The binder covers a surface of a bacterial sulfurtransferase where helical segments meet several loops, including the C-terminal tail. This surface offers basic side chains, tyrosine rings, small nonpolar residues and exposed backbone.

Target sequence: MASIEVGGQTIELDEEGYLIDLGSWTREIGEALAKEEDVELTDEHWNIIDFLREYYEEYQIAPAVRVLTKAVKKRLGKDKGNSKYLYSLFPYGPGKQACKYAGLPKPTGCV

Starting binder sequence: GKKESAFVERQTKRLMRENKHTKPETEFEIERYIEMLTDGVTVEYRKKNGAEDMSAEEYDALVDRIYKKTKKVVRKELAQ

This is the structural model for those sequences.
Amino acid sequence: MASIEVGGQTIELDEEGYLIDLGSWTREIGEALAKEEDVELTDEHWNIIDFLREYYEEYQIAPAVRVLTKAVKKRLGKDKGNSKYLYSLFPYGPGKQACKYAGLPKPTGCV
Amino acid sequence: GKKESAFVERQTKRLMRENKHTKPETEFEIERYIEMLTDGVTVEYRKKNGAEDMSAEEYDALVDRIYKKTKKVVRKELAQ
Repeated sequence: MASIEVGGQTIELDEEGYLIDLGSWTREIGEALAKEEDVELTDEHWNIIDFLREYYEEYQIAPAVRVLTKAVKKRLGKDKGNSKYLYSLFPYGPGKQACKYAGLPKPTGCV
Repeated sequence: GKKESAFVERQTKRLMRENKHTKPETEFEIERYIEMLTDGVTVEYRKKNGAEDMSAEEYDALVDRIYKKTKKVVRKELAQ
């Protein structure tokens, strides 16, 4: 079992670095999770992370990148609703990275 | 091209072996599985081939091609 310290609290993570208690998530925790991977969350990252959390709240499942891309295109326009933009923000996999920082389950519903 | 298709097939099969403990059964589960594998294969493709010279349209087309091939590979493997 892994953990990080955030605001004086010990936050438990699984072996892949995902938050165990999803209900405890805060933006500060999201930033700490990204920092563990040397990623600084910009406003552009937060636009995607916030959308992902809204999507999860509504549908109870994290979108894969193709689904996320289409949804971002509809809401934010084609300048941001494309794979090039999403992979520029999350080069190790927008689905996995964005979900991790968003405090959502690893996107492995079928895997 | 043939190189692209072969790469996608190899990476799809490798990722399936790494995730062998979960077997999707419903069409929803299978489609979700294909989408998630497509993400992984795209990451590996970017690592090997780069993508800095691609337009957004070319990038989206690449992801669509990877998806289509990944879907074929997954469905063939699951049918066995």

The 80-residue minibinder engages mainly through helices 2 and 3. All effects described here derive from computed structures evaluated at the interface, rather than from measurements. Each candidate is made from, and compared with, the best design so far.

## Candidate 1: Asp39Trp

Asp39Trp, in helix 2, is expected to reduce affinity. The aspartate rests against target Val65, whereas the tryptophan variant cannot be placed reliably. The indole may be too bulky here, and Asp39 stays.

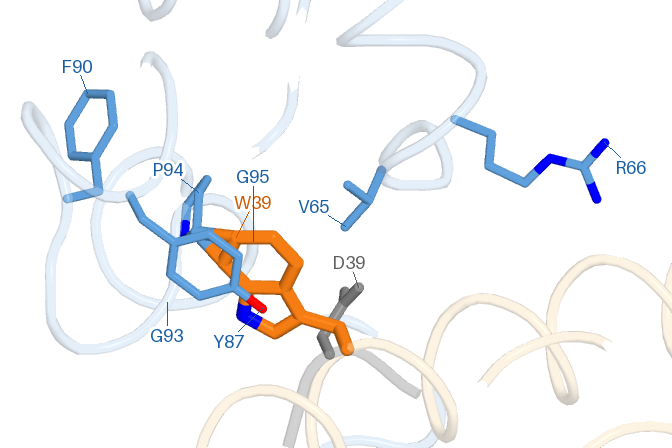
Asp39Trp, with the old side chain gray, the new one orange, and target residues including Val65, Tyr87 and Pro94 blue. These views use one predicted model apiece and draw its polar contacts as dashes; the text counts only contacts that most of the models share.

## Candidate 2: Asp64Tyr

With Asp64Tyr in helix 3, the design is predicted to bind worse. Asp64 forms a salt bridge with target Arg66, which a neutral tyrosine cannot reproduce. That loss is a plausible cause, although the new geometry is uncertain. The aspartate is kept.

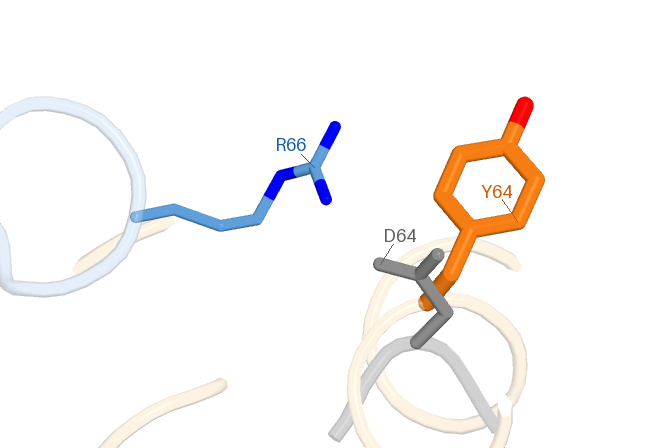
Asp64Tyr beside target Arg66.

## Candidate 3: Glu35Tyr

Glu35Tyr is expected to hurt and is dropped. From helix 2, Glu35 lies against target Arg66 and pairs with its charge. No dependable arrangement emerges for tyrosine, whose rigid ring may fit poorly where a flexible chain sat.

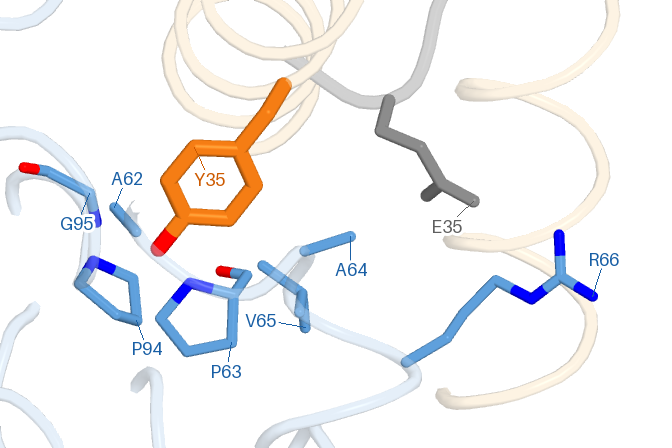
Glu35Tyr with target residues including Ala64, Val65 and Arg66.

## Candidate 4: Asn19Phe/Arg32Phe/Val43Ile

Asn19Phe/Arg32Phe/Val43Ile is expected to be a weaker binder. Originally, loop residue Asn19 touches target Val111. In helix 2, Arg32 meets target Ile61 and hydrogen-bonds to the Ala62 backbone, while Val43 meets target Tyr92. The new contacts are unresolved, no single mutation can be blamed, and none is retained.

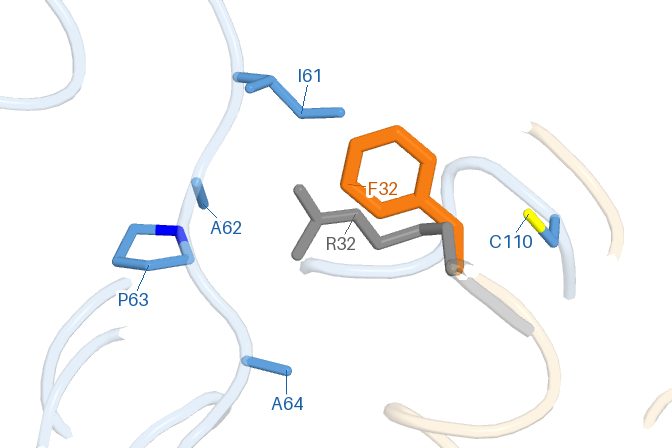
Arg32Phe near target Ile61, Ala62 and Ala64, with the variant laid onto the earlier design's pose.

## Candidate 5: Tyr33Trp

Tyr33Trp, in helix 2, is predicted to be tolerated, with no clear gain. Tyr33 has no consistent partner, whereas tryptophan reaches target Gly109, and binder Leu37 gains contact with target Val111. Added contact evidently need not improve the prediction, and Tyr33 remains.

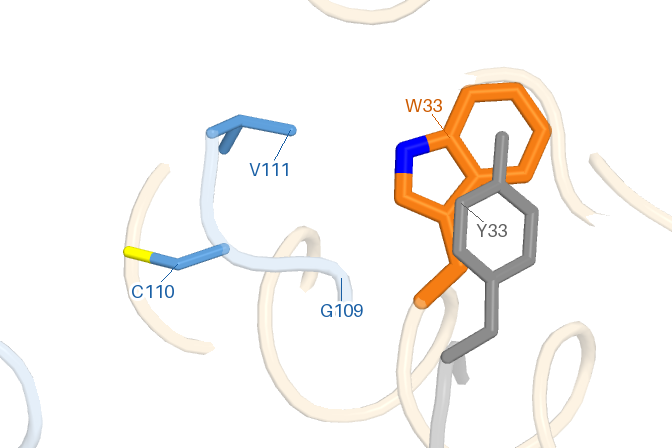
Tyr33Trp alongside target Gly109, Cys110 and Val111.

## Candidate 6: Tyr67Ile

Tyr67Ile is expected to reduce affinity sharply. This helix 3 tyrosine lies against target Arg66, and the isoleucine variant has no well-defined binding position. An aromatic ring offers arginine a broad, flat face that a shorter, branched chain probably cannot replace. Tyr67 is kept.

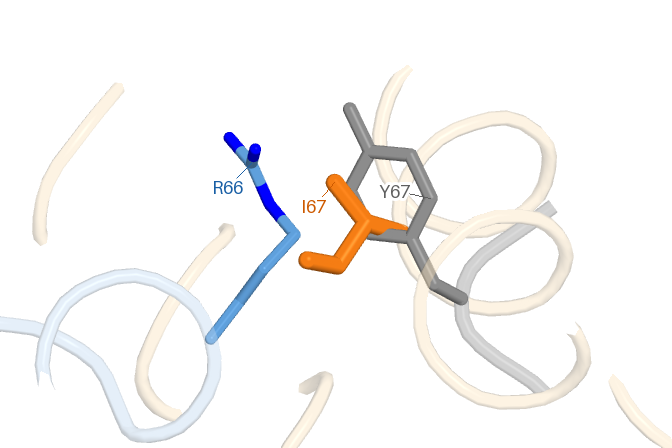
Tyr67Ile next to target Arg66.

## Candidate 7: Glu35Met

Glu35Met is predicted to leave binding about the same. Methionine gives up the salt bridge but touches target Ala64, Arg66 and Val67, while binder Val63 loses contact with Arg66. Nonpolar packing may offset the lost charge pair, suggesting that tyrosine's difficulty here is one of shape. Glu35 stays.

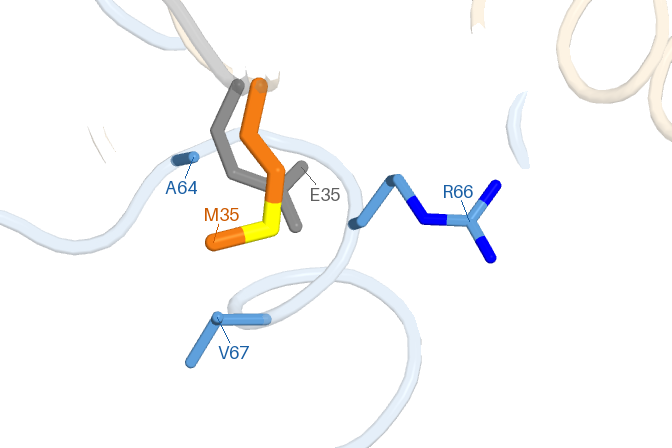
Glu35Met among target Ala64, Arg66 and Val67.

## Candidate 8: Glu29Ile

Glu29Ile is expected to neither help nor hurt. Neither side chain makes lasting contact with the target from this helix 2 position, which fits the neutral outcome. The mutation is not adopted.

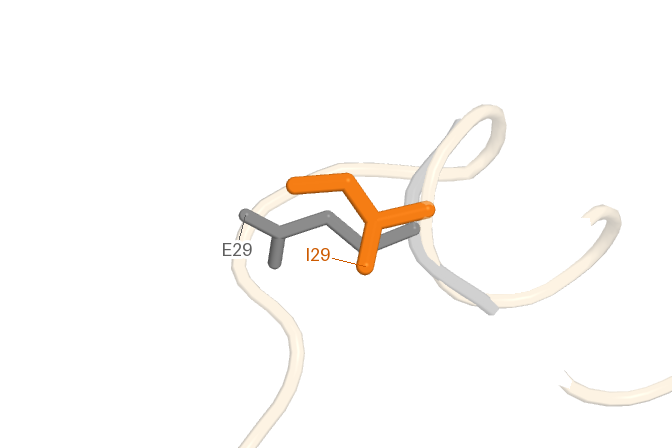
Glu29Ile, with the old binder laid onto the new pose and no target residue close enough to draw.

## Candidate 9: Asp60Gln

Asp60Gln is predicted to be damaging. In helix 3, Asp60 sits against target Asn82 and hydrogen-bonds to both the backbone and side chain of Ser83. Glutamine's placement is uncertain, but its longer, neutral chain probably matches these donors less well. Asp60 is retained.

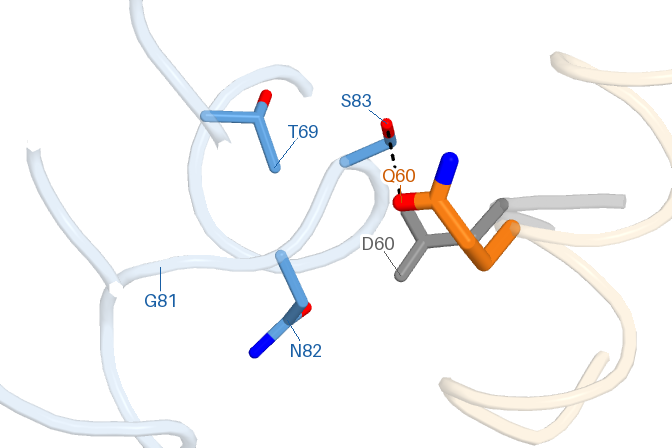
Asp60Gln with target Thr69, Gly81, Asn82 and Ser83.

## Candidate 10: Val63Glu

The Val63Glu candidate is predicted to bind worse and is set aside. Val63, in helix 3, touches target Arg66. Although glutamate could in principle pair with arginine, no convincing complex results. Another carboxylate close to binder Asp60 and Asp64 may be unfavorable.

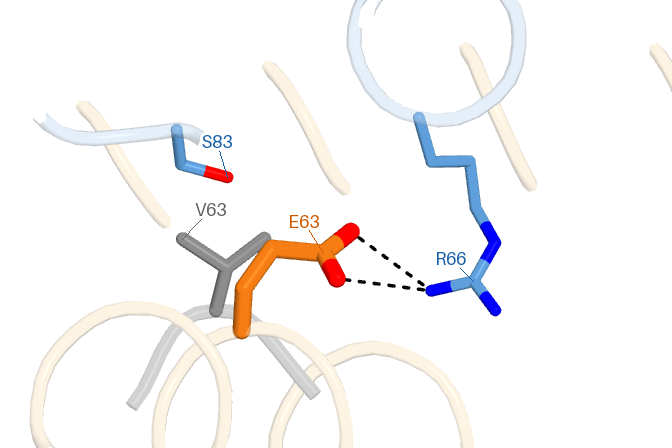
Val63Glu near target Arg66 and Ser83.

## Candidate 11: Asp39Glu

Asp39Glu is expected to enhance affinity. In place of aspartate's contact with target Val65, glutamate lies along target Gly93, Pro94 and Gly95 and hydrogen-bonds to the backbone of Gly95 and Lys96. The extra methylene probably brings the carboxylate within reach of these amides. Binder Val63 loses its contact with target Arg66, yet this becomes the best design so far.

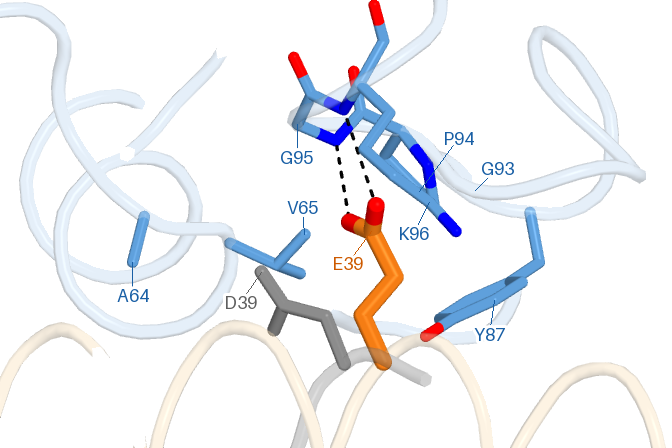
Asp39Glu with target Val65 and the Gly93 to Lys96 segment.

## Candidate 12: Leu15Asn/Glu39Leu/Asp64Glu

Leu15Asn/Glu39Leu/Asp64Glu is expected to be a much weaker binder and is discarded. Leu15, in helix 1, has no regular target partner. Leucine at 39 cannot accept glutamate's hydrogen bonds, and lengthening Asp64 may disturb its salt bridge with target Arg66. With simultaneous mutations and no reliable structure, these possibilities cannot be separated.

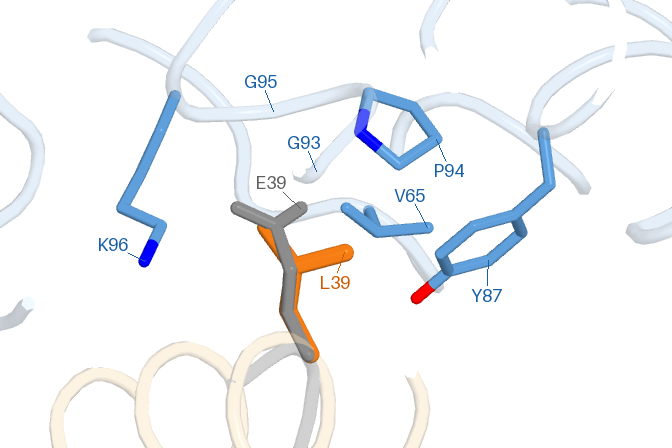
Glu39Leu near target Pro94, Gly95 and Lys96, with the variant superimposed on the earlier design's pose.

## Candidate 13: Arg32Tyr/Glu39Tyr/Ala56Glu

Together, Arg32Tyr/Glu39Tyr/Ala56Glu are predicted to be severely damaging. Rings replace two side chains that hydrogen-bond to the target backbone, and a larger, charged residue replaces the helix 3 alanine nestled against target Asn82 and Lys84. Any of these could contribute, and the new interface is undetermined. None carries forward.

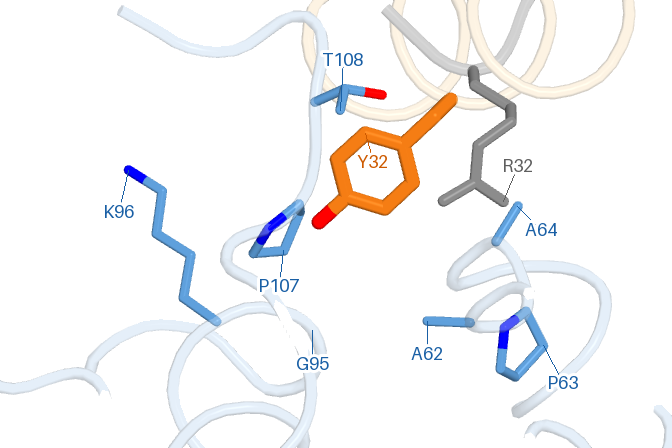
Arg32Tyr with target residues including Ala62, Pro107 and Thr108.

## Candidate 14: Val43Ser

Val43Ser is expected to hurt greatly. Valine leans on target Tyr92, whereas serine finds no stable partner, and binder Ala56 also loses contact with target Asn82. The nonpolar contact with the ring probably helps seat the binder, and Val43 stays.

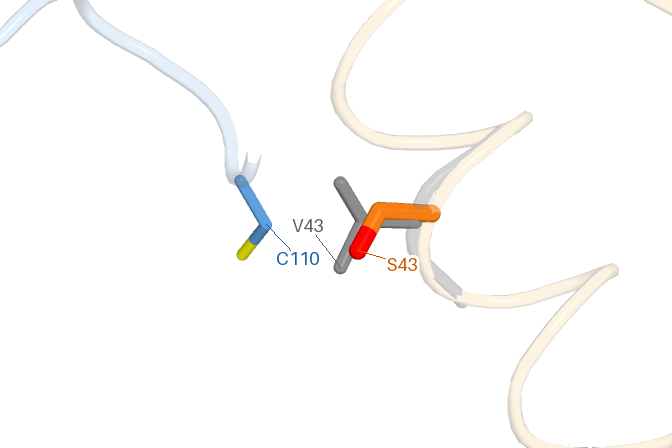
Val43Ser and target Cys110, with the old binder laid onto the new pose.

## Candidate 15: Arg32Phe

On its own, Arg32Phe is expected to reduce affinity. Phenylalanine trades the target Ile61 contact and Ala62 hydrogen bond for packing against target Ala64, Pro107 and Thr108. Binder Tyr33 and Met36 also reach target Gly109. These gains apparently do not make up for arginine's interactions, and Arg32 remains.

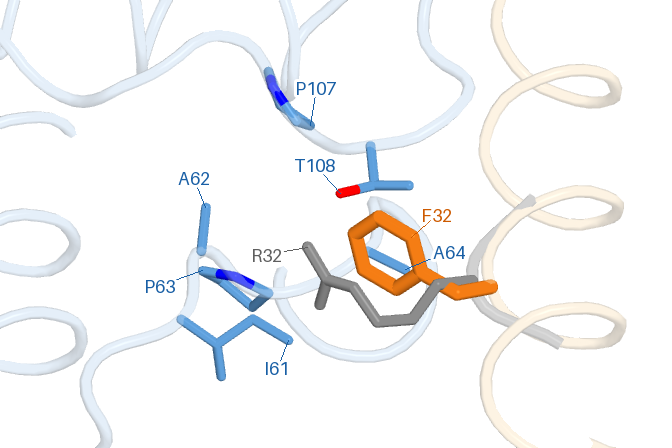
Arg32Phe with target Ile61 to Ala64, Pro107 and Thr108.

## Candidate 16: Tyr59Phe

With Tyr59Phe in helix 3, the design is predicted to bind better. Both rings contact target Ser83, Lys84 and Tyr87, so the contacts do not explain the gain. Removing the hydroxyl might lower the cost of shielding the ring from water. Phe59 joins Glu39 in the best design so far.

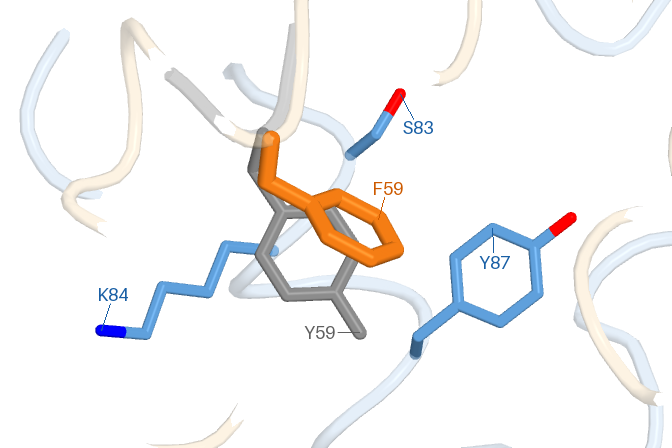
Tyr59Phe beside target Ser83, Lys84 and Tyr87.

## Candidate 17: Thr22Ile/Glu39Asp/Glu57Asp

Thr22Ile/Glu39Asp/Glu57Asp is predicted to be advantageous and is adopted. Loop residue Thr22 has no persistent contact at this stage, whereas isoleucine touches target Gly109. Asp39 leaves the target's Gly93 to Lys96 segment for Ala64 and Val65, hydrogen-bonding to the Val65 backbone. Position 57, in helix 3, has no regular partner before or after.

Elsewhere, binder Asn19 regains target Val111, and binder Arg32 adds hydrogen bonds to the backbone and side chain of target Thr108. Closer engagement of the tail may explain the gain, but no single mutation can be credited.

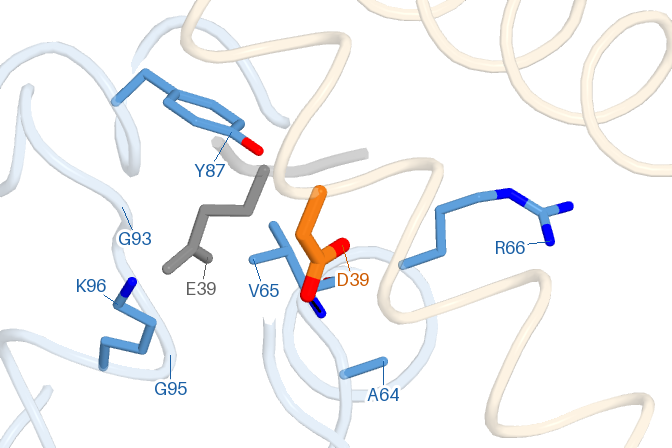
Glu39Asp with target residues including Ala64, Val65, Gly95 and Lys96.

## What the predictions favor

Candidate 17 is the best overall and is predicted to bind far better than the starting design. Its net mutations are Thr22Ile/Glu57Asp/Tyr59Phe, since position 39 returns to aspartate.

Final binder sequence: GKKESAFVERQTKRLMRENKHIKPETEFEIERYIEMLTDGVTVEYRKKNGAEDMSADEFDALVDRIYKKTKKVVRKELAQ

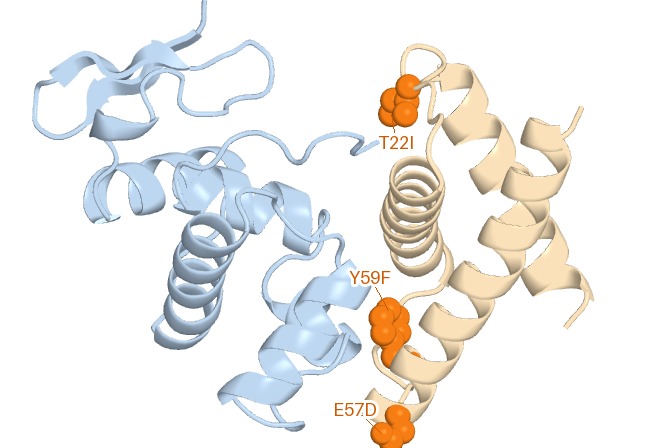
The final complex, with the target pale blue, the binder pale orange, and side chains that differ from the start as orange spheres.

The predictions favor surrounding target Arg66 with an aspartate at binder position 64, a tyrosine at 67, a valine at 63 and a flexible glutamate or methionine at 35. They also favor side chains that hydrogen-bond to the target backbone: arginine at 32, aspartate at 60 and a carboxylate at 39. Glutamate is preferred at 39 as a single mutation, although aspartate appears in the best combination.

Nonpolar contacts complete the modelled interface, with binder Val43 against target Tyr92, binder Phe59 against target Ser83, Lys84 and Tyr87, and binder Ile22, Met36 and Leu37 along the target's tail. The predictions argue against aromatic rings at 32, 35, 39 and 64, serine at 43, glutamine at 60, glutamate at 63 and isoleucine at 67.